Mutations at the interface between a nanobody and a Luteitalea arabinanase-associated domain

The starting design was a nanobody that lay against the strands and loops of its target, an extracellular endo-alpha-(1->5)-L-arabinanase C-terminal domain-containing protein from Luteitalea. Residues are numbered sequentially along each chain, not by an antibody scheme.

Target sequence: MRQKLSMIAAVLAFAVASLHAADVTGKWTAQVAGRDGQTREQTFTLKADGEKLTGTTSGMQGGADVEIKDGTVKGDDIAFTVVRSFQGQEVKILYKGKVSAGEIKFTSQREGGEPREFTAKRVTS

Starting nanobody: EVQLVESGGGLVQPGGSLRLSCAASGRNASDYDLAWFRQAPGQEREFVAGIDWSGSLILYADSVRGRFTNSRDNSKNTLYLQMNSLRAEDTAVYYCAAGKDSDGFSFVYPGALDYWGQGTLVTVSS

Computed backbone of the complex, before any changes:
């Protein structure tokens, strides 16, 4: 009786601990509204390592990918900063995302701007 | 749909000043980022200055920073470009353009702008 209860408690604790990892590692694509009647693709290549999130997002107009900064993972919630630059003029954009079922629901917000919402979907080959 | 009409172009001597205006009209025109581009003969369009829909972000091309001032008046849906210390290389057709984008600074790229005006000619010549 005593040892069965101990083993059950340990198994339950382990199962609860394993529920928090977001499966965010991989490639993601979003169609972001911009041009009249057209959308632009934005891609994210993300890697989770514990609570740390690293990766890149697509550059503007076919430019080089940009490294994300200050990336975090807490359960299904992710956040990171993207710094975009034009001729020495830098703009910081904060991304917050909720990961679920092959999609990430993002909010992006530039310094001094209003939040924008969009959904990214996992790229599968 | 947004319509854009530029005005204020003309002939000016080097070192002179001009003020361009771009009247924006149409449904929700005040919700758009607005930008100036220019095109000299045989050249591609290049970004000059832009301002987001809220006025909180203003960007300039290096070639005009310190000489040009971009501003907008949302009560009149009008974009302005004050051009000071004009040089011969500023000679071009100037275009007003409008777009919406989630990143909030895509207006520096012509491919990110949905609506374009007809242009106004600025000639800087002695």
């Amino acid at each position: 009786m005593r040892q069965k209860l101990s083993m059950i408690a340990a198994v339950l604790a382990f199962a609860v601990a394993s529920l928090h990892a977001a499966d965010v590692t991989g490639k993601w694509t979003a169609q972001v509204a911009g041009r009249d009647g057209q959308t632009r693709e934005q891609t994210f290549t993300l890697k989770a390592d514990g609570e740390k999130l690293t990766g890149t997002t697509s550059g503007m107009q076919g430019g080089a990918d940009v490294e994300i900064k200050d990336g975090t993972v807490k359960g299904d919630d992710i956040a990171f900063t993207v710094v975009r630059s034009f001729q020495g003029q830098e703009v910081k954009i904060l991304y917050k995302g909720k990961v679920s079922a092959g999609e990430i629901k993002f909010t992006s917000q530039r310094e001094g701007g209003e939040p924008r919402e969009f959904t990214a979907k996992r790229v599968t080959s | 749909e947004v319509q854009l009409v530029e005005s204020g172009g003309g002939l000016v001597q080097p070192g002179g000043s001009l003020r361009l205006s771009c009247a924006a009209s149409g449904r929700n025109a005040s919700d758009y980022d607005l930008a100036w581009f220019r095109q000299a003969p045989g050249q591609e369009r290049e970004f000059v200055a832009g301002i987001d829909w809220s006025g909180s972000l203003i960007l300039y091309a290096d070639s005009v920073r310190g000489r040009f001032t971009n501003s907008r008046d949302n009560s009149k849906n009008t974009l302005y470009l004050q051009m000071n210390s004009l040089r011969a290389e500023d000679t071009a057709v100037y275009y007003c353009a409008a777009g919406k984008d989630s990143d909030g600074f895509s207006f520096v790229y012509p491919g990110a702008l949905d609506y374009w005006g007809q242009g106004t000619l600025v000639t800087v010549s002695s």

All structures and changes in binding described here were computed from predicted interfaces, and none was measured.

In CDR2, the binder's D52 formed a salt bridge with target R110, S56 hydrogen-bonded to R110 and the G112 backbone, and L57 rested on V91 and R110. Framework residues met the target's F86, Q87 and Q89. In CDR3, D103 paired with target R84, F105 covered R84 and V91, and Y109 lay on M60 and Q61. This design was the first baseline, the best design so far from which each mutant was made.

The first mutant, L57V with Y115R, ranked level with the baseline. The smaller valine still reached target V91 and R110, and R115 formed a salt bridge with target D36 where the tyrosine had made no steady contact. The binder's S56 lost its hydrogen bond to R110, so gains and losses may have cancelled. Neither mutation was kept.

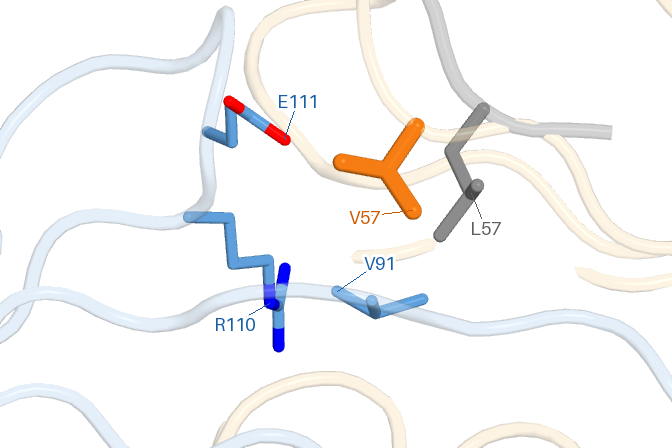
L57V beside target V91, R110 and E111, with the old side chain in gray, the new in orange and target residues in blue. Dashes in these pictures mark polar contacts in a single prediction; some don't hold up in repeat predictions, and the text doesn't count them.

W53Y and D103N together left predicted affinity essentially unchanged. Y53 kept the tryptophan's contact with target E114, bonded to its backbone and reached R116. N103 exchanged the salt bridge with target R84 for hydrogen bonds to Q42 and R84 while retaining Y95, suggesting that a neutral amide could serve in this polar site. The baseline stood.

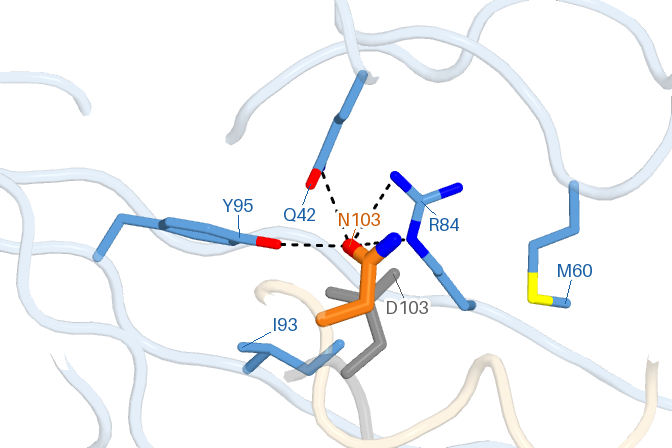
D103N among target Q42, M60, R84, I93 and Y95.

With S54I, I58V and L59N, the design came out far behind in the prediction and was discarded. The binder's S54 had only grazed target R110 and G112, and I58 had grazed Q89, against which L59 lay. Losing that leucine's nonpolar surface may have mattered, but the mutant could not be placed reliably enough to tell.

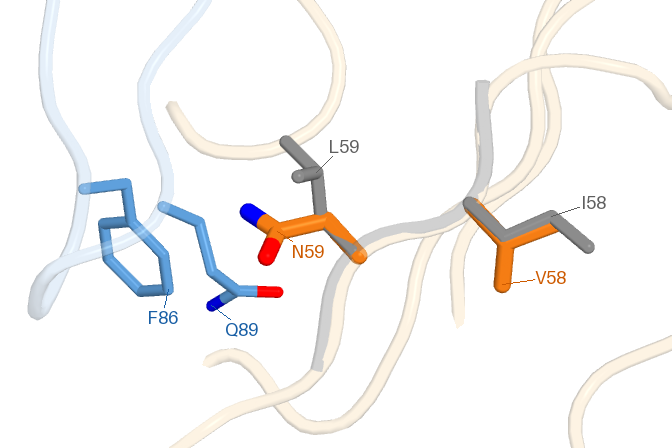
L59N and I58V near target F86 and Q89, with the mutant laid onto the earlier design's pose.

Predicted affinity fell steeply for D52Q, L59R and A112D, and again no dependable binding arrangement emerged. The mutations removed the charge that paired with target R110, replaced the leucine on Q89 with a long cation, and put an acid at the fringe of R40 and Q61. Any of them could have contributed, and none was retained.

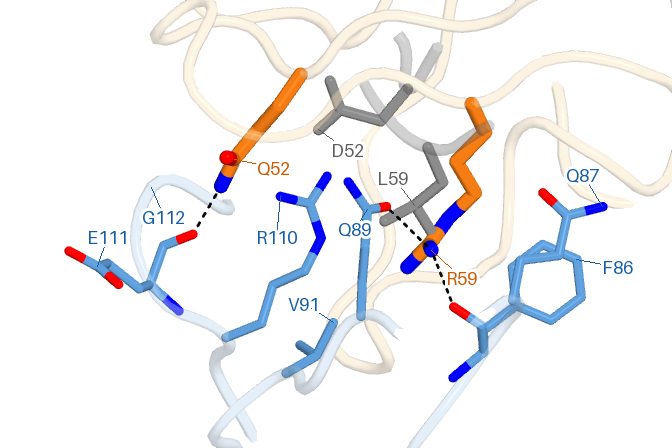
L59R and D52Q with target F86, Q89, V91 and R110 among the surrounding residues.

The mutant carrying Y109F and A112F neither gained nor lost rank. F109 lay on target M60 and Q61 as the tyrosine had, implying little need for the hydroxyl. F112 spread over R40, M60 and Q61 and bonded to R40 through its backbone, where alanine had hardly reached. The contacts do not explain why this brought no benefit, and the baseline remained.

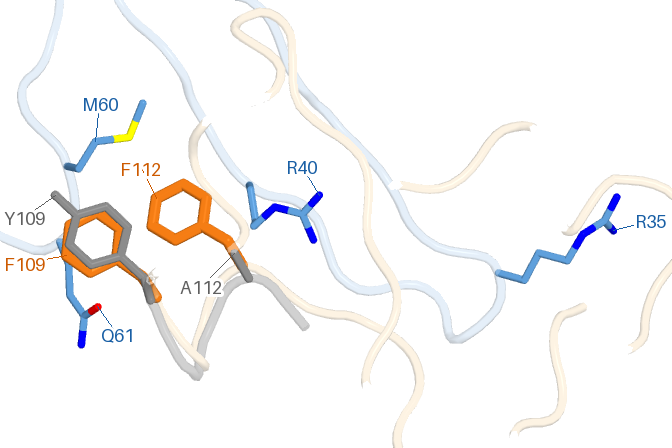
A112F and Y109F beside target R35, R40, M60 and Q61.

S56N, S106L and V108Y ranked lower and were set aside. L106 made fuller contact with target M60 than serine had, and Y108 stayed on F86. N56, however, lost the serine's hydrogen bonds to target R110 and G112. That loss or the bulk of Y108 may have been the cost, although neither was isolated.

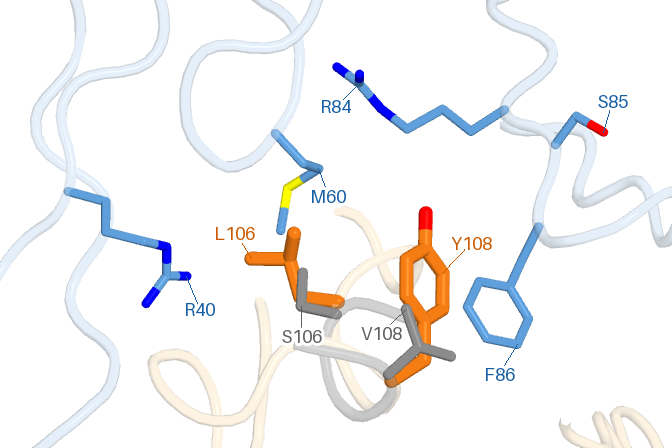
V108Y and S106L near target R40, M60, R84, S85 and F86.

D101S with Y109N made no appreciable difference to predicted affinity. S101 preserved the bond to target R116, a backbone interaction that does not call for an acidic side chain. N109 kept Q61 but left M60, while the binder's S102 gained bonds to target Q42 and S108, perhaps in compensation. The baseline was unchanged.

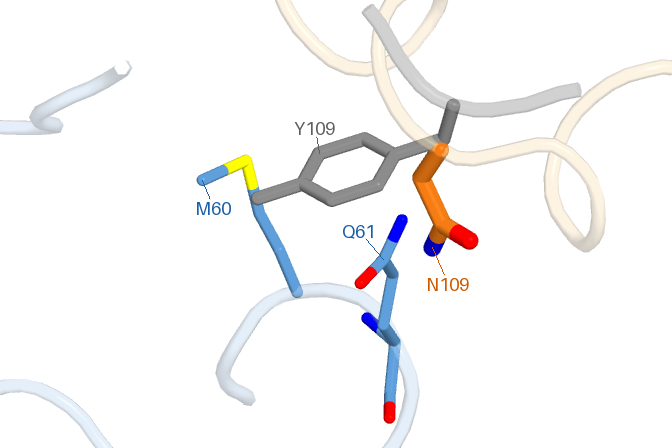
Y109N next to target M60 and Q61.

The combination of D52Y, S56K and D101P finished even with the baseline and was not adopted. Y52 rested on target R110 and G112 without a salt bridge, K56 touched G112 without hydrogen bonding, and P101 lost the backbone bond to R116. The binder shifted, and its D33 paired with R110, plausibly taking over the role of D52.

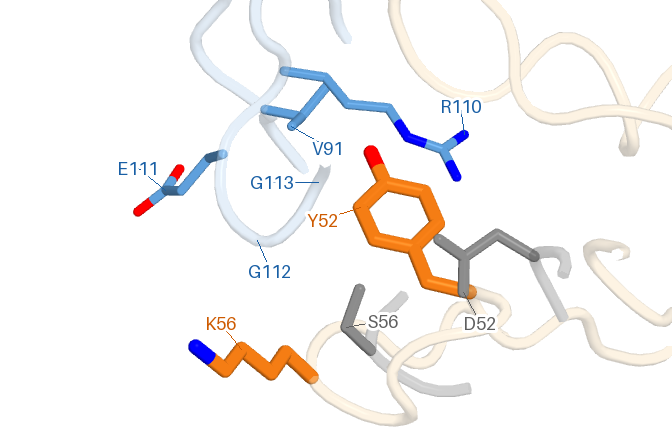
D52Y and S56K by target V91 and the stretch from R110 to G113.

For L57Y, Y109R and G111D, the ranking again held steady, and the baseline stayed. In a shifted pose, Y57 kept target R110 but left V91. R109 still lay on M60 and Q61, though close to the like charge of target R40. D111 bonded to R40 through its backbone, where glycine had only brushed Q61, and this may have helped offset the repulsion.

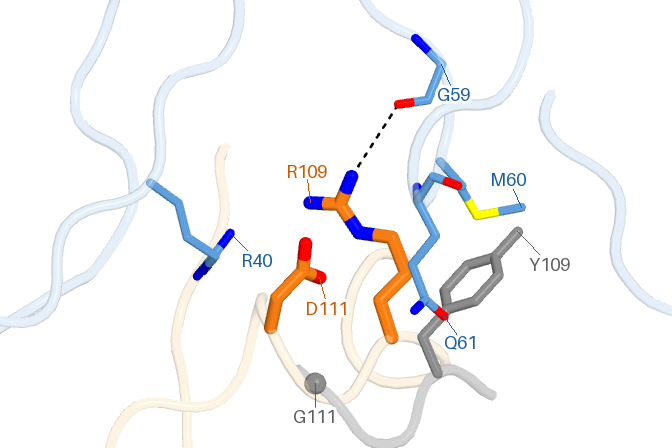
Y109R and G111D near target R40, G59, M60 and Q61.

L57D and V108F ranked far lower, gave no trustworthy pose and were dropped. The binder's L57 had covered target V91 and R110, and V108 had met F86. Since valine and tyrosine at 57 had appeared in neutral mutants, a charge beside the nonpolar V91 was one likely difficulty. An aromatic ring at 108 was another, as it had now accompanied a decline twice.

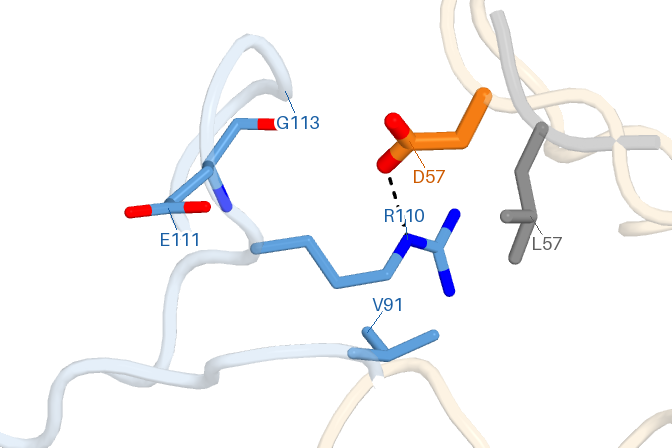
L57D beside target V91, R110, E111 and G113.

Predicted affinity rose with K100Y and D101N, and this mutant became the baseline. The binder's K100 had scarcely touched target G34 and R40, whereas Y100 lay against V32 and R116 and bonded to R40 through its backbone. N101 kept the backbone bond to R116. Exchanging a cation for an aromatic ring probably suited this arginine-rich surface, although the mutations were not tested separately.

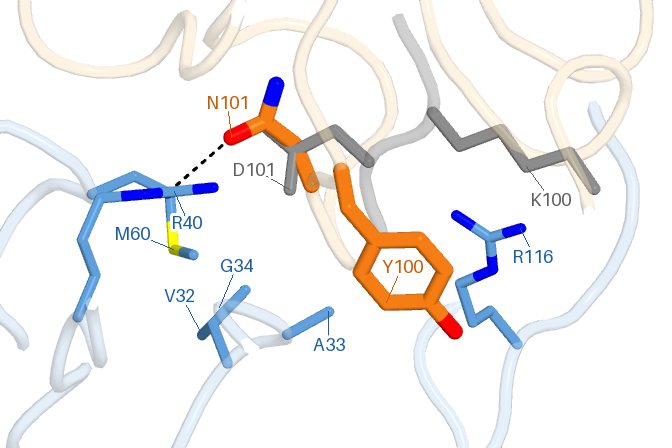
K100Y and D101N among target V32, A33, G34, R40, M60 and R116.

F105N, S106L and V108I came out ahead in the prediction and were carried forward. The binder shifted as position 105 left the patch formed by target R84, S85, F86 and V91, and N105 settled by R40 and M60 with a backbone bond to R110. L106 extended from M60 onto R84 and V91, apparently inheriting part of the phenylalanine's role, while I108 added M60 to its contact with F86. S106L had earlier appeared in a lower-ranked mutant, so its value may depend on its neighbours.

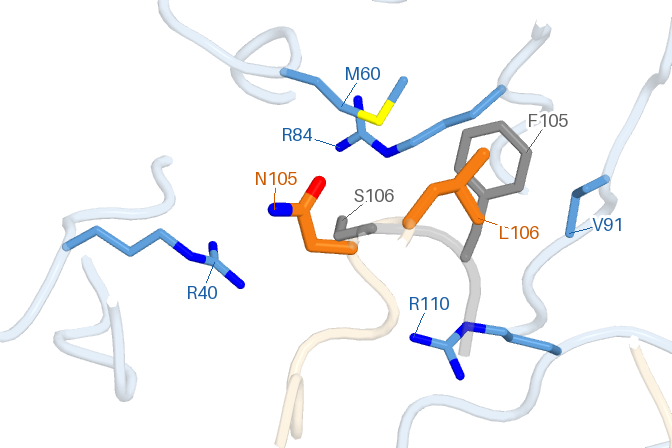
F105N and S106L near target R40, M60, R84, V91 and R110, with the old binder laid onto the new pose.

Adding G111D and A112N raised predicted affinity and established a new baseline. The binder's G111 had only skimmed target R40, and A112 had no steady partner. Now D111 formed a salt bridge with target R35, and N112 hydrogen-bonded to R40 and lay against it, both natural interactions for arginine. G111D had not reached R35 in the earlier, neutral mutant, which suggests that the pairing depended on the remodelled loop.

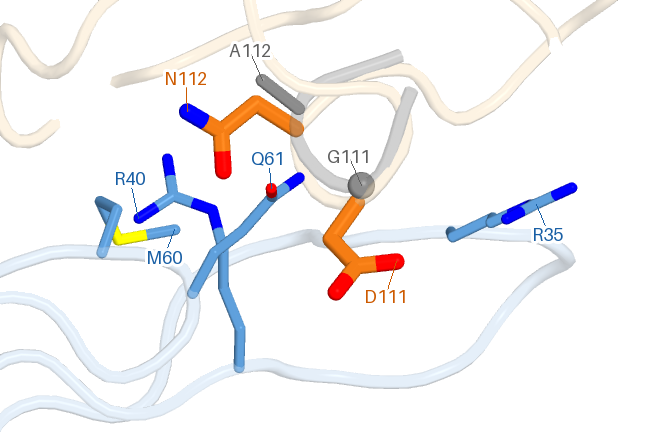
G111D and A112N with target R35, R40, M60 and Q61.

S102H with G104R fell far behind the baseline in the prediction and was rejected. H102 kept the backbone bond to target S108 and added V32 and F118 to its contact with R116. The binder's G104 had bonded through its backbone to S108 and R110, but R104 lost those bonds and only grazed Q42 and R84. Such a close approach probably left little room for a side chain.

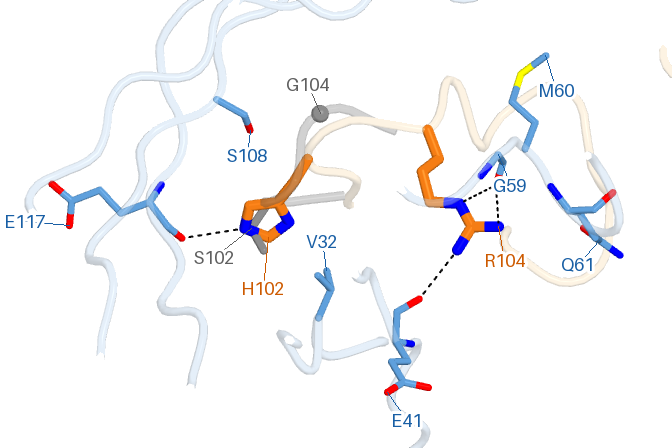
S102H and G104R with nearby target residues including V32, M60, Q61 and S108.

A large drop in predicted affinity followed D52E, S102V and G104P, leaving the baseline in place. E52 touched target R110 without the salt bridge, and the binder's D33 lost its own bridge to that arginine. V102 kept the S108 bond but traded R116 for V32 and F118. P104, which has no backbone hydrogen to donate, merely rested on R110. Both replacements of G104 thus removed its bonds, though position 102 changed each time too.

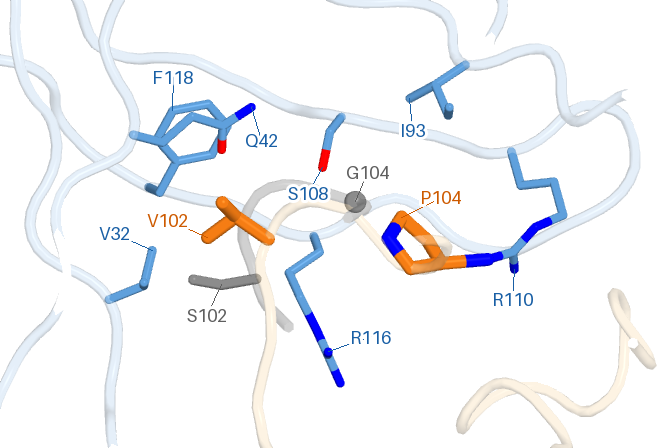
S102V and G104P among target residues including V32, S108, R110, R116 and F118.

The mutant with S56D, L106Y and D111E ranked much lower and was not kept. D56 slipped away from target G112, Y106 left R84 and V91 for R40 and M60, and E111 lay on Q61 instead of pairing with R35. The pose shifted, and the binder's D33 lost R110. The larger side chains may have displaced the loop, so that conserving the charge at 111 was not enough.

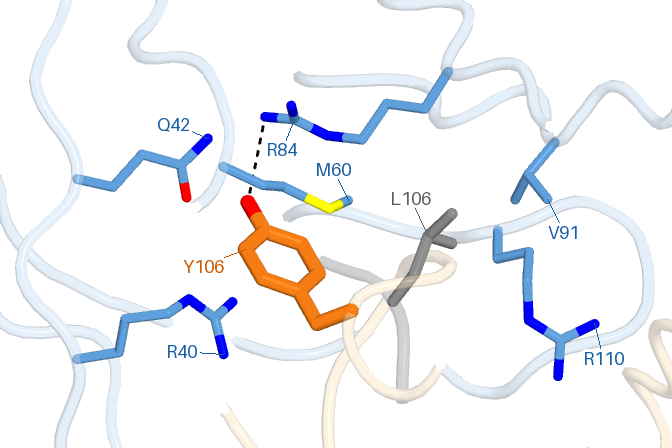
L106Y near target R40, Q42, M60, R84, V91 and R110.

The best design overall carried K100Y, D101N, F105N, S106L, V108I, G111D and A112N, all in CDR3. It ranked far higher than the starting design, and its interface was predicted with confidence.

Final nanobody: EVQLVESGGGLVQPGGSLRLSCAASGRNASDYDLAWFRQAPGQEREFVAGIDWSGSLILYADSVRGRFTNSRDNSKNTLYLQMNSLRAEDTAVYYCAAGYNSDGNLFIYPDNLDYWGQGTLVTVSS

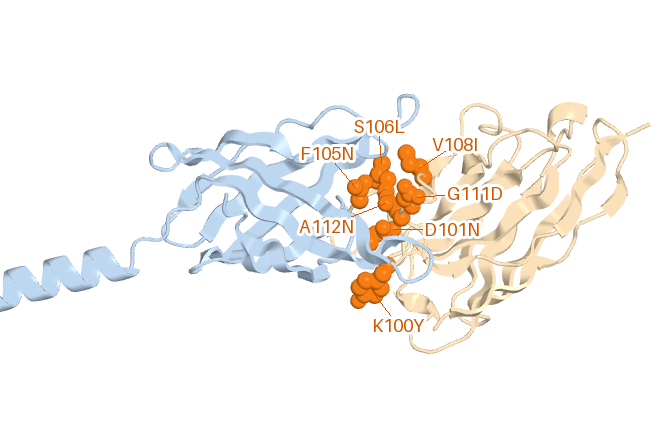
The final complex, with the target in pale blue, the binder in pale orange and side chains that differ from the start as orange spheres.

For this target, the predictions favor a binder that meets the arginines with short acidic or amide side chains: D33 and D52 at target R110, D111 at R35, and N101, D103 and N112 at R40. They favor an aromatic residue at 100 against R116, and small residues at 102 and 104, where the backbone approaches target S108 and R110, with N105 continuing that contact. Aliphatic residues suit the nonpolar patches, with L57, L59 and L106 on target V91 and I108 beside framework F47 on F86. Framework Y60, D62 and R65 hold the target's Q87 and Q89, while position 109 appeared tolerant in the starting pose.

The changes to avoid, all inferred from combined mutations, are replacing G104 or enlarging S102, placing a charge at 57 or a polar residue at 59, introducing aromatic rings at 106 or 108, and lengthening the aspartates at 52 and 111.